Mutations in an antibody Fv directed at a DUF3828 domain-containing protein

The target was a DUF3828 domain-containing protein from Aliidiomarina: MKLRNTWAAALTVMGALLLTGCWEQKIQEPEAHERAIDYFELLYNERDIEAAAKLATEEHRQLIMRYGSVASVGRYLYNMDFDHVEVNADRQGVTLFNEQANTARVQVSLGGVSGSRRVETIRDVLMVREGGKWYLARILDGPMN

The starting Fv, with VH and VL each numbered sequentially, was: VH: QVQLQESGAEVMKPGASVKISCKATGYTFTDNSMEWVKQRPGHGLEWIGEIDPDDGETYYNEKFKGKATFTADTSSNTAYMQLSSLTSEDSAVYYCARYIGSDAYWGQGTTLTVSS VL: DIELTQSPATLSVTPGDSVSLSCRASQSISKFLHWYQQKSHESPRLLIKYADKLASGIPSRFSGSGSGTDFTLSINSVETEDFGMYFCQQLWDSPFTFGGGTKLEIK

Backbone model:
């Protein structure tokens, strides 16, 4: 919902904003934890493996595409399958590995139903920044694994 | 183009068994569970349970354990529900349904009448 | 079992009115709730998925809101084709129970 239509206030504020001048900080390339959320939303909730693959590194993309379906990826590659998932991650769960801030471990909580059972799990994912954007490189099973 | 086609209406005597089929087209049958739902006038909708066609695993609402039995035939993309020891309480419309991601698709319903 | 209570049981309206239907869960179910429409002699039709997402092919006059225990289906400017039964279903935990329904009828 966007209602950029409060005209009287907008005109007055518009003048002030133009004086401050700079709106280059663009808006946001999503942070590592936000991209991790987006990945699992696309994979499990939209069930769009190709869209999810675009948020993965090339190596991980090739890996998930070999499984061919969301069901196969969840069941056989990740050992966590969901009919629908609630995905949560935040900045406090992010550990950056270097000064260039191009590799991060991101803690992701996933909750939903698989079959007829509630499944709540926490996974660490390795995120890598390439060209200013974060991509999922793999799901970690231990330190740096 | 997902389509679930159920078998035709059935009239059965108390104590008999009936097997309702649900043929799936328009998606990969083994990628999703098949759900079964009962509807009686005045009693609303009741979830009976589901079967995962990939491995045959079944889950039943406790209310329907012993009443309903699910199977699936991946060679014909068809799920089945057998109802045993029929009583008048089993007279209802039965639906198969598919939940995939956030979408739901329903069969046309099978009317079962159990009368003495 | 998670109980869903729908209200009102019947809602009589004139085409063009805007209405809200309520579904209340006996425990938190986050946004794991679907809304269905069912017309006489038809199977249920998915309207709203996971509390607030419009299902494919459903007119934008339908919307859903809520999280936790209280959920609302809204129909903006009811059309004659909208009359029928409306059900909610929780997808939080099995058995995946349904509400008792709200009948939307012409007045």
């Amino acid at each position: 919902m966007k209602l950029r239509n409060t005209w009287a206030a907008a005109l007055t504020v518009m003048g002030a904003l133009l004086l401050t001048g700079c709106w280059e900080q663009k808006i946001q390339e999503p942070e590592a934890h936000e991209r991790a959320i987006d990945y699992f939303e696309l994979l499990y909730n939209e069930r769009d493996i190709e869209a999810a693959a675009k948020l993965a590194t090339e190596e991980h993309r090739q890996l998930i595409m070999r499984y061919g379906s969301v069901a196969s990826v969840g069941r056989y590659l990740y050992n966590m399958d969901f009919d629908h998932v609630e995905v949560n991650a935040d900045r406090q769960g992010v550990t950056l590995f270097n000064e260039q801030a191009n590799t991060a471990r991101v803690q992701v909580s996933l909750g939903g139903v698989s079959g007829s059972r509630r499944v709540e799990t926490i996974r660490d994912v390795l995120m890598v920044r390439e060209g200013g954007k974060w991509y999922l490189a793999r799901i970690l099973d231990g330190p740096m694994n | 183009q997902v389509q679930l086609q159920e078998s035709g209406a059935e009239v059965m005597k108390p104590g008999a068994s009936v097997k309702i089929s649900c043929k799936a087209t328009g998606y990969t049958f083994t990628d999703n569970s098949m759900e079964w739902v009962k509807q009686r006038p005045g009693h609303g909708l009741e979830w009976i349970g589901e079967i995962d066609p990939d491995d045959g695993e079944t889950y039943y609402n406790e209310k329907f354990k012993g009443k309903a039995t699910f199977t699936a035939d991946t060679s014909s993309n068809t799920a089945y529900m057998q109802l045993s020891s029929l009583t008048s309480e089993d007279s209802a419309v039965y639906y198969c349904a598919r939940y995939i991601g956030s979408d739901a698709y329903w069969g046309q319903g099978t009317t079962l009448t159990v009368s003495s | 079992d998670i109980e869903l209570t729908q209200s009102p049981a019947t809602l009589s309206v004139t085409p063009g009115d805007s209405v809200s239907l309520s579904c209340r869960a006996s425990q938190s179910i986050s946004k794991f709730l679907h809304w269905y429409q069912q017309k006489s002699h038809e199977s249920p039709r998915l309207l709203i998925k996971y509390a607030d997402k419009l299902a494919s092919g459903i007119p934008s006059r339908f919307s859903g809101s809520g999280s936790g225990t209280d959920f609302t289906l809204s129909i903006n400017s009811v059309e004659t084709e909208d009359f029928g039964m409306y059900f909610c279903q929780q997808l939080w935990d099995s058995p995946f129970t349904f509400g008792g329904g709200t009948k939307l009828e012409i007045k």

All structures and changes in binding were computed predictions, not laboratory measurements.

1. The VH D52R mutant was predicted to bind the target more avidly than the starting Fv. In CDR-H2, the aspartate had formed a salt bridge with R75, on a helix of the target. The arginine lay against that same residue, bringing two positive charges together, while VH I100 gained a contact with target D83. Arginines can stack through their flat guanidinium groups, which may have eased the repulsion, but the contacts did not clearly explain why giving up a salt bridge helped. This candidate became the parent sequence.

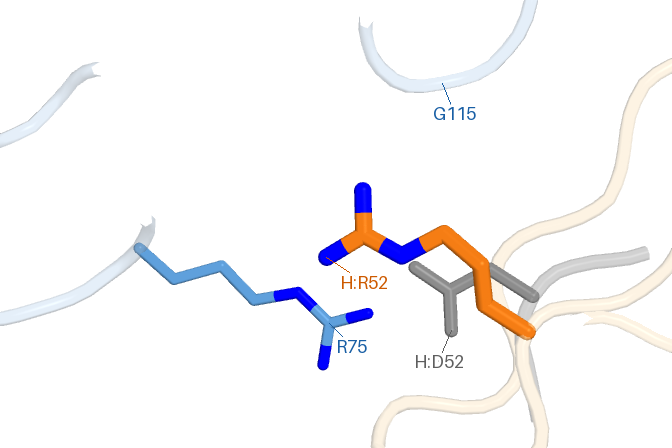
VH D52R is shown with the old side chain in gray, the new one in orange, and target R75 and G115 in blue. Throughout, dashed lines are the polar contacts of just the one model drawn; the text counts only contacts that most of the models share.

2. Against the parent sequence, the combination of VL S30K, Y50L and F96W was computed to be far worse. Each light-chain CDR was affected: VL S30 had hydrogen-bonded to target E86, VL Y50 had rested on target H84, and VL F96 had covered target V113 and S116. The candidate could not be placed reliably on the target, so it was unknown whether the lysine reached target E86. No one mutation could be blamed, and none was kept.

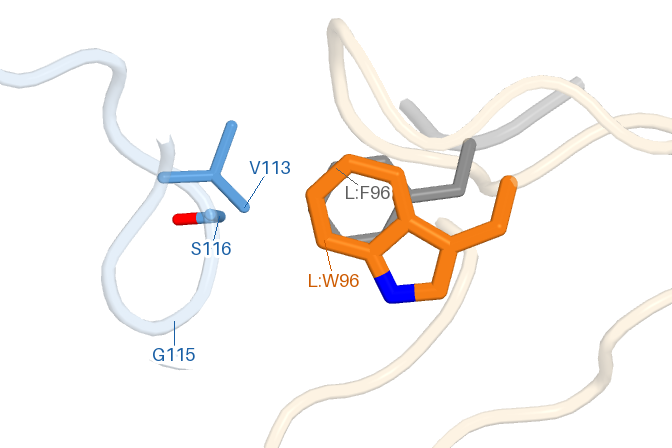
VL F96W is shown with target V113, G115 and S116.

3. When VH D31N, VL F32Y and VL S94H were made together, predicted affinity fell steeply. In the parent sequence, VH D31 only grazed target S69 and A71, whereas VL F32 lay against target H84 and G112, and VL S94 hydrogen-bonded to the backbone of target S116. An added hydroxyl or a bulky imidazole might have crowded these light-chain contacts, but no dependable complex emerged to show it. All three mutations were dropped.

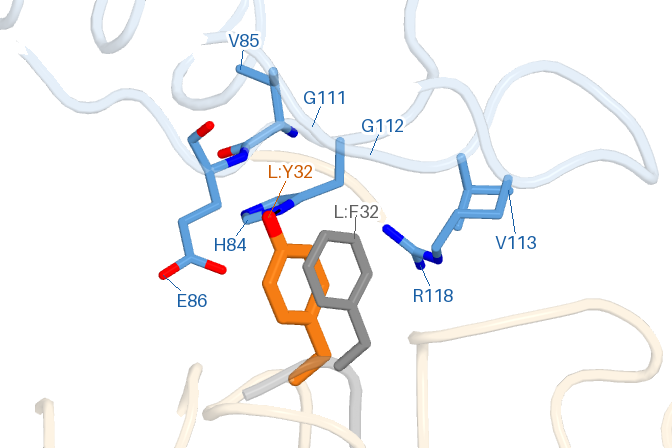
VL F32Y is shown among target H84, V85, E86, G112 and R118.

4. The mutant carrying VH D31W, VL F32H and VL L91Y was expected to bind far less avidly than the parent sequence. Large aromatic groups replaced two residues with only marginal contacts, VH D31 and VL L91, the latter near target V113. Meanwhile, the phenyl ring against target H84 and G112 became a smaller, more polar imidazole. Crowding and lost packing were both plausible, but without a trustworthy binding geometry they could not be separated. The parent sequence was retained.

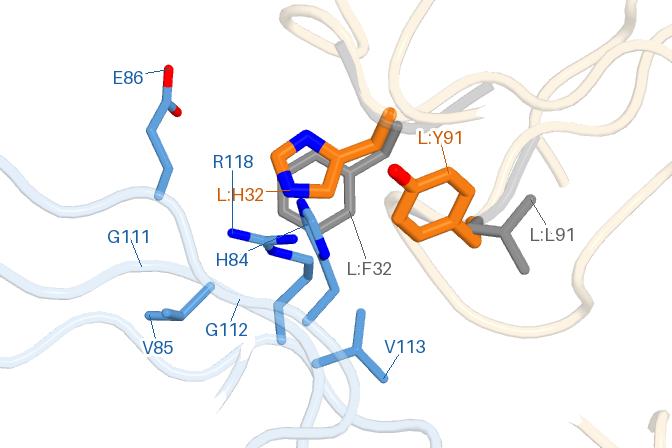
VL F32H and L91Y are superimposed on the parent sequence's pose, near target H84, G112, V113 and R118.

5. VL Y50I, set against the parent sequence, came out far worse in the prediction. The tyrosine, in CDR-L2, had lain against H84 in a target loop, and with isoleucine no well-defined complex was obtained. Isoleucine is hydrophobic but offers no flat face to a histidine ring, so the result suggested that hydrophobicity alone was insufficient here. The mutation was discarded.

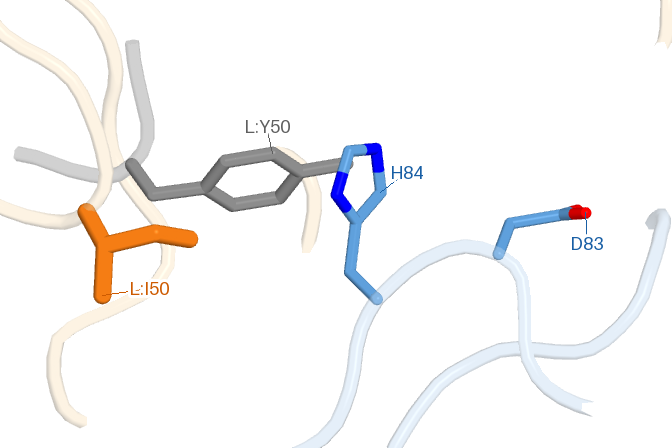
VL Y50I is shown beside target D83 and H84.

6. With VL Y50T, modelled affinity dropped sharply. Threonine retained a hydroxyl group, but on a short, branched side chain that probably could not reproduce the tyrosine's contact with target H84. The position of the Fv on the target became uncertain. A small polar residue thus appeared no more able to replace the ring than an aliphatic one, and the tyrosine stayed.

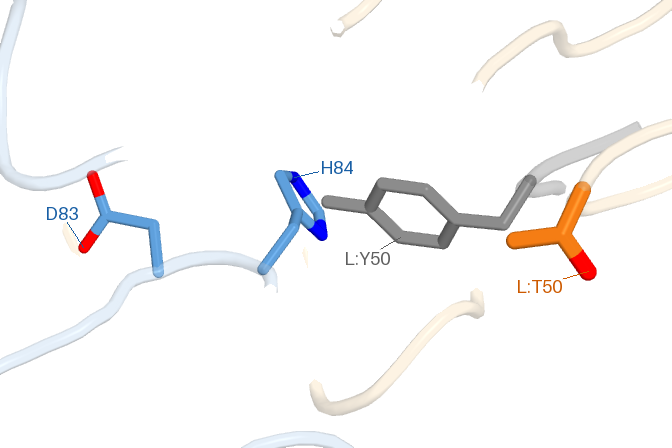
VL Y50T is shown beside target D83 and H84.

7. The VH D31S mutant was predicted to bind much less avidly than the parent sequence. This CDR-H1 aspartate had merely brushed target S69 and A71, yet its replacement left no reliable bound arrangement. Such slight contacts did not account for so large a loss, although a longer-range effect of the negative charge was conceivable. The mutation was rejected, and it raised the possibility that losing VH D31 had also hurt candidates 3 and 4.

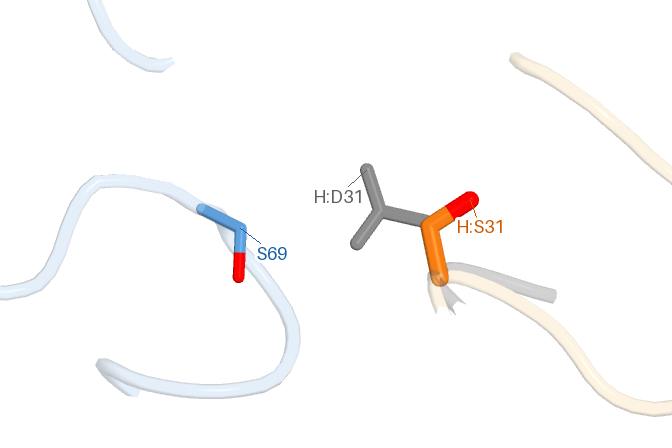
VH D31S is superimposed on the parent sequence's pose, next to target S69.

8. Compared with the parent sequence, VL Y50R was computed to be far worse. Arginine can in principle stack on a histidine such as target H84 or pair with a carboxylate such as the adjacent D83, but no credible complex supported either interaction. After the isoleucine and threonine results, the simplest inference was that this site favored the shape and aromatic surface of tyrosine, which was again retained.

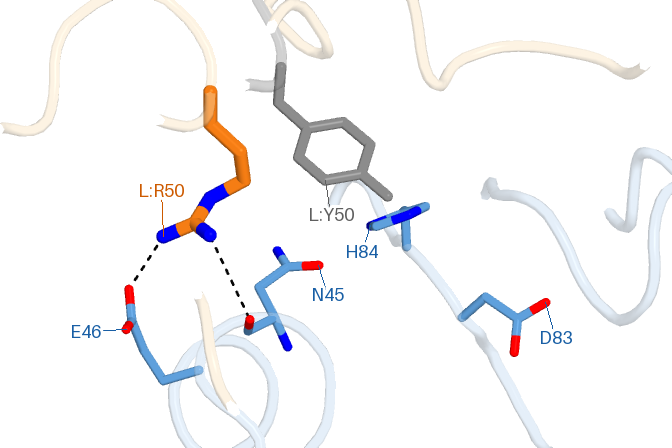
VL Y50R is shown with target N45, E46, D83 and H84.

9. When VL D93E was made, predicted affinity declined steeply. The aspartate, in CDR-L3, had sat against R118 on a target strand. Glutamate preserved the charge and added just one methylene group, yet the Fv could no longer be positioned with confidence. The length of the side chain therefore seemed to matter, even in a chemically conservative exchange. The mutation was not carried forward.

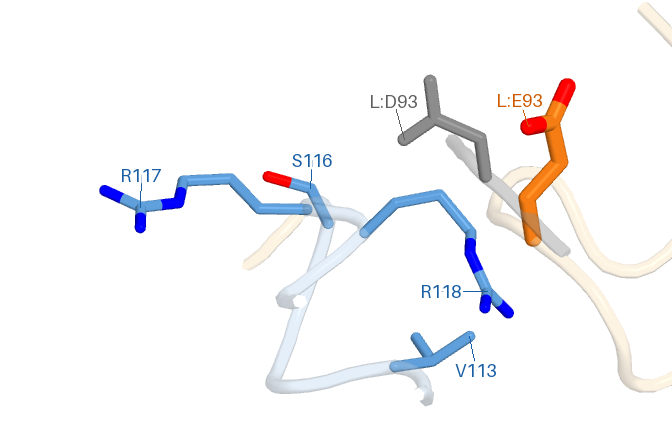
VL D93E is shown with target V113, S116, R117 and R118.

10. The VH R52E mutant was expected to bind far less avidly than the parent sequence. It removed the arginine lying against target R75 and restored a formally complementary charge, but yielded no dependable complex. Both acidic residues tried at this position had now fared worse than arginine. This suggested that the reach or packing of arginine, or its charge in the wider surroundings, outweighed simple pairing with target R75. VH R52 was kept.

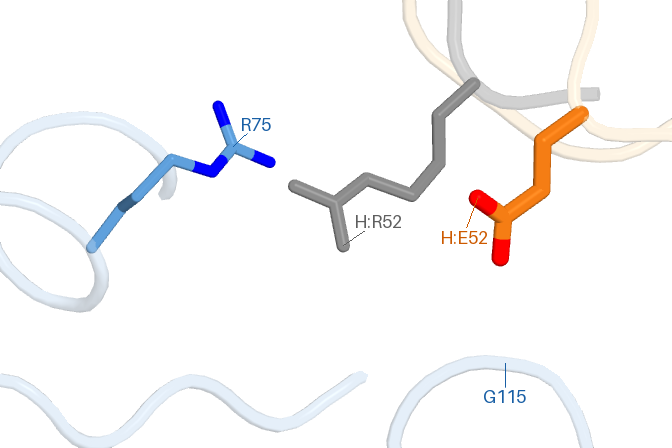
VH R52E is shown with target R75 and G115.

11. Relative to the parent sequence, the candidate with VL F32R, Y50S and S94N was predicted to be far worse. It lost both aromatic rings that had touched target H84, along with the serine that had bonded to the backbone of target S116. Its own contacts could not be established. The earlier single mutations made VL Y50S a reasonable suspect, though its effect was not isolated, and the whole set was abandoned.

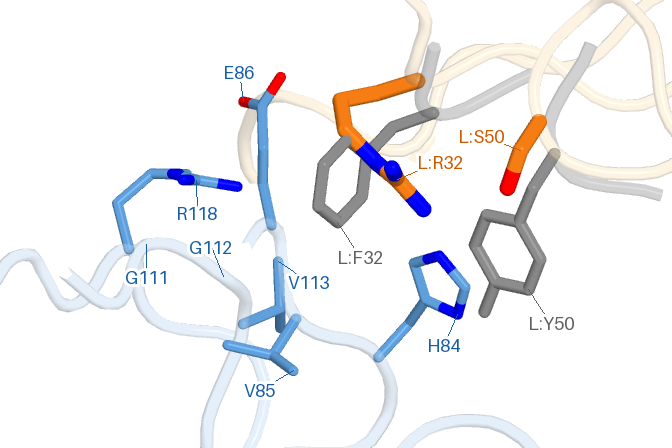
VL F32R and Y50S are superimposed on the parent sequence's pose, near target H84, E86, G112 and R118.

12. With VH Y59T, computed affinity fell. The CDR-H2 tyrosine had lain across target G115 and S116 and hydrogen-bonded to the glycine's backbone. Threonine touched only the serine, with which it formed a hydrogen bond. Elsewhere, VL F96 lost its contact with target V113, while new hydrogen bonds joined VH T30 to target R75 and VH E50 to target S116. These gains apparently did not make up for a broad ring over the target loop, and the parent sequence stood.

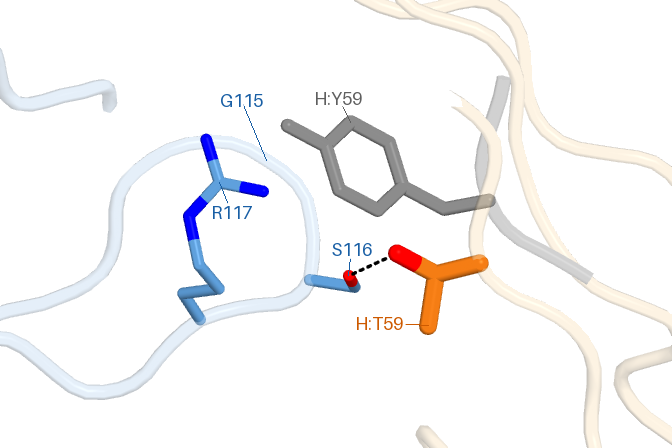
VH Y59T is shown with target G115, S116 and R117.

13. The VH I100R mutant was predicted to bind more avidly than the parent sequence. In CDR-H3, isoleucine had offered only a nonpolar surface to target D83. Arginine kept that contact and added a salt bridge to target D81, although it also lay against the like-charged target R47. In addition, VH D31 settled against target A71, and VL D93 hydrogen-bonded to the backbone of target R118. A long cationic side chain seemed to suit this acidic loop, and the candidate, bearing VH D52R and I100R, became the parent sequence.

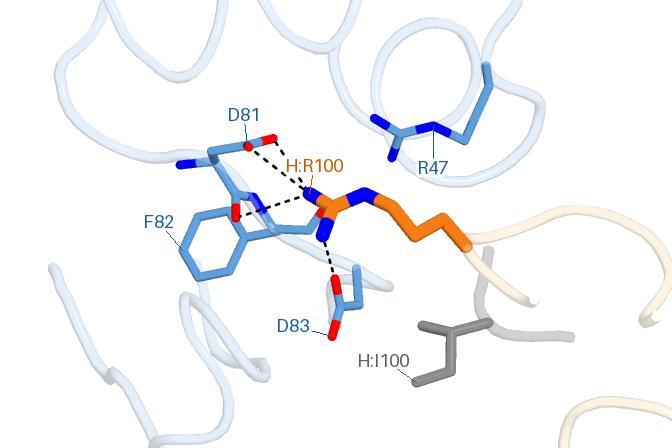
VH I100R is shown with target R47, D81, F82 and D83.

14. Against the new parent sequence, VL F96Y was computed to be worse. The tyrosine preserved this CDR-L3 position's contacts with target V113 and S116 and added a hydrogen bond to the backbone of target G115. The contacts alone did not explain the decline. Possibly, stripping water from the hydroxyl cost more than the new bond returned. The phenylalanine was retained.

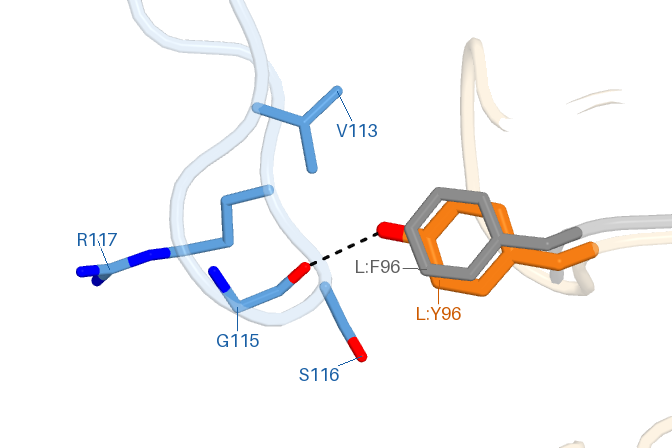
VL F96Y is shown with target V113, G115, S116 and R117.

15. When VH S33Y, VH Y59W and VL W92Y were made together, predicted affinity climbed. VH S33 had made no persistent contact, whereas tyrosine reached from CDR-H1 to lie against target G115 and hydrogen-bond to both its backbone and target D81. VH W59 maintained the aromatic cover over target G115 and S116. VL Y92 still rested on target R118, though without the backbone hydrogen bond seen with tryptophan. Elsewhere, VH R100 gained a hydrogen bond to the backbone of target G115, and VL F32 met target R118. The new bonds of VH Y33 offered a plausible explanation, but no mutation was tested alone, and all three were adopted.

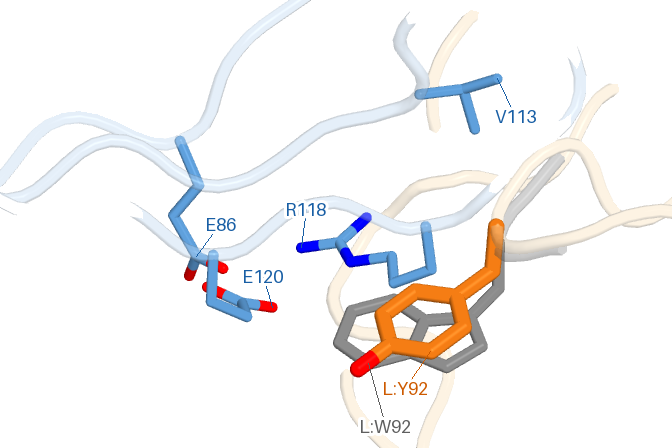
VL W92Y is shown with target E86, V113, R118 and E120.

Candidate 15 was the best overall, with a confidently modelled interface and far better predicted binding than the starting Fv. It carried VH S33Y, D52R, Y59W and I100R, together with VL W92Y: VH: QVQLQESGAEVMKPGASVKISCKATGYTFTDNYMEWVKQRPGHGLEWIGEIRPDDGETWYNEKFKGKATFTADTSSNTAYMQLSSLTSEDSAVYYCARYRGSDAYWGQGTTLTVSS VL: DIELTQSPATLSVTPGDSVSLSCRASQSISKFLHWYQQKSHESPRLLIKYADKLASGIPSRFSGSGSGTDFTLSINSVETEDFGMYFCQQLYDSPFTFGGGTKLEIK

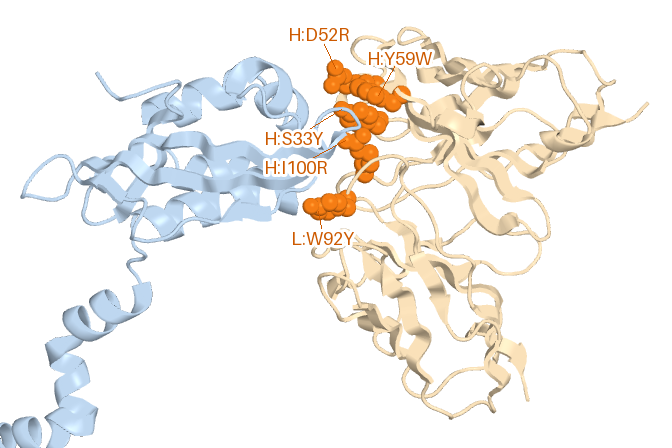
The final complex is shown with the target in pale blue, the Fv in pale orange, and the side chains that differ from the start as orange spheres.

In VH, the predictions favored long basic side chains facing the target's acidic loop. In the final complex, VH R52 formed a salt bridge with target D81 and VH R100 with target D83, while VH Y33 linked target D81 to G115. An acid, VH D54, engaged R75 and Y76 on the target helix, and a large aromatic residue at VH 59 covered target G115 and S116.

In VL, they favored aromatic rings: VL F32 and Y50 against target H84, tyrosine or tryptophan at VL 92 against target R118, and VL F96 against target V113. Short polar residues supplied hydrogen bonds, with VL S30, D93 and S94 meeting target E86, R118 and S116, respectively.

The predictions argued against nonaromatic residues at VL 50, acids at VH 52, threonine at VH 59, and even the modest mutations VH D31S, VL D93E and VL F96Y. On this surface, neither an extra hydrogen bond nor a nominally complementary charge was enough to ensure stronger predicted binding.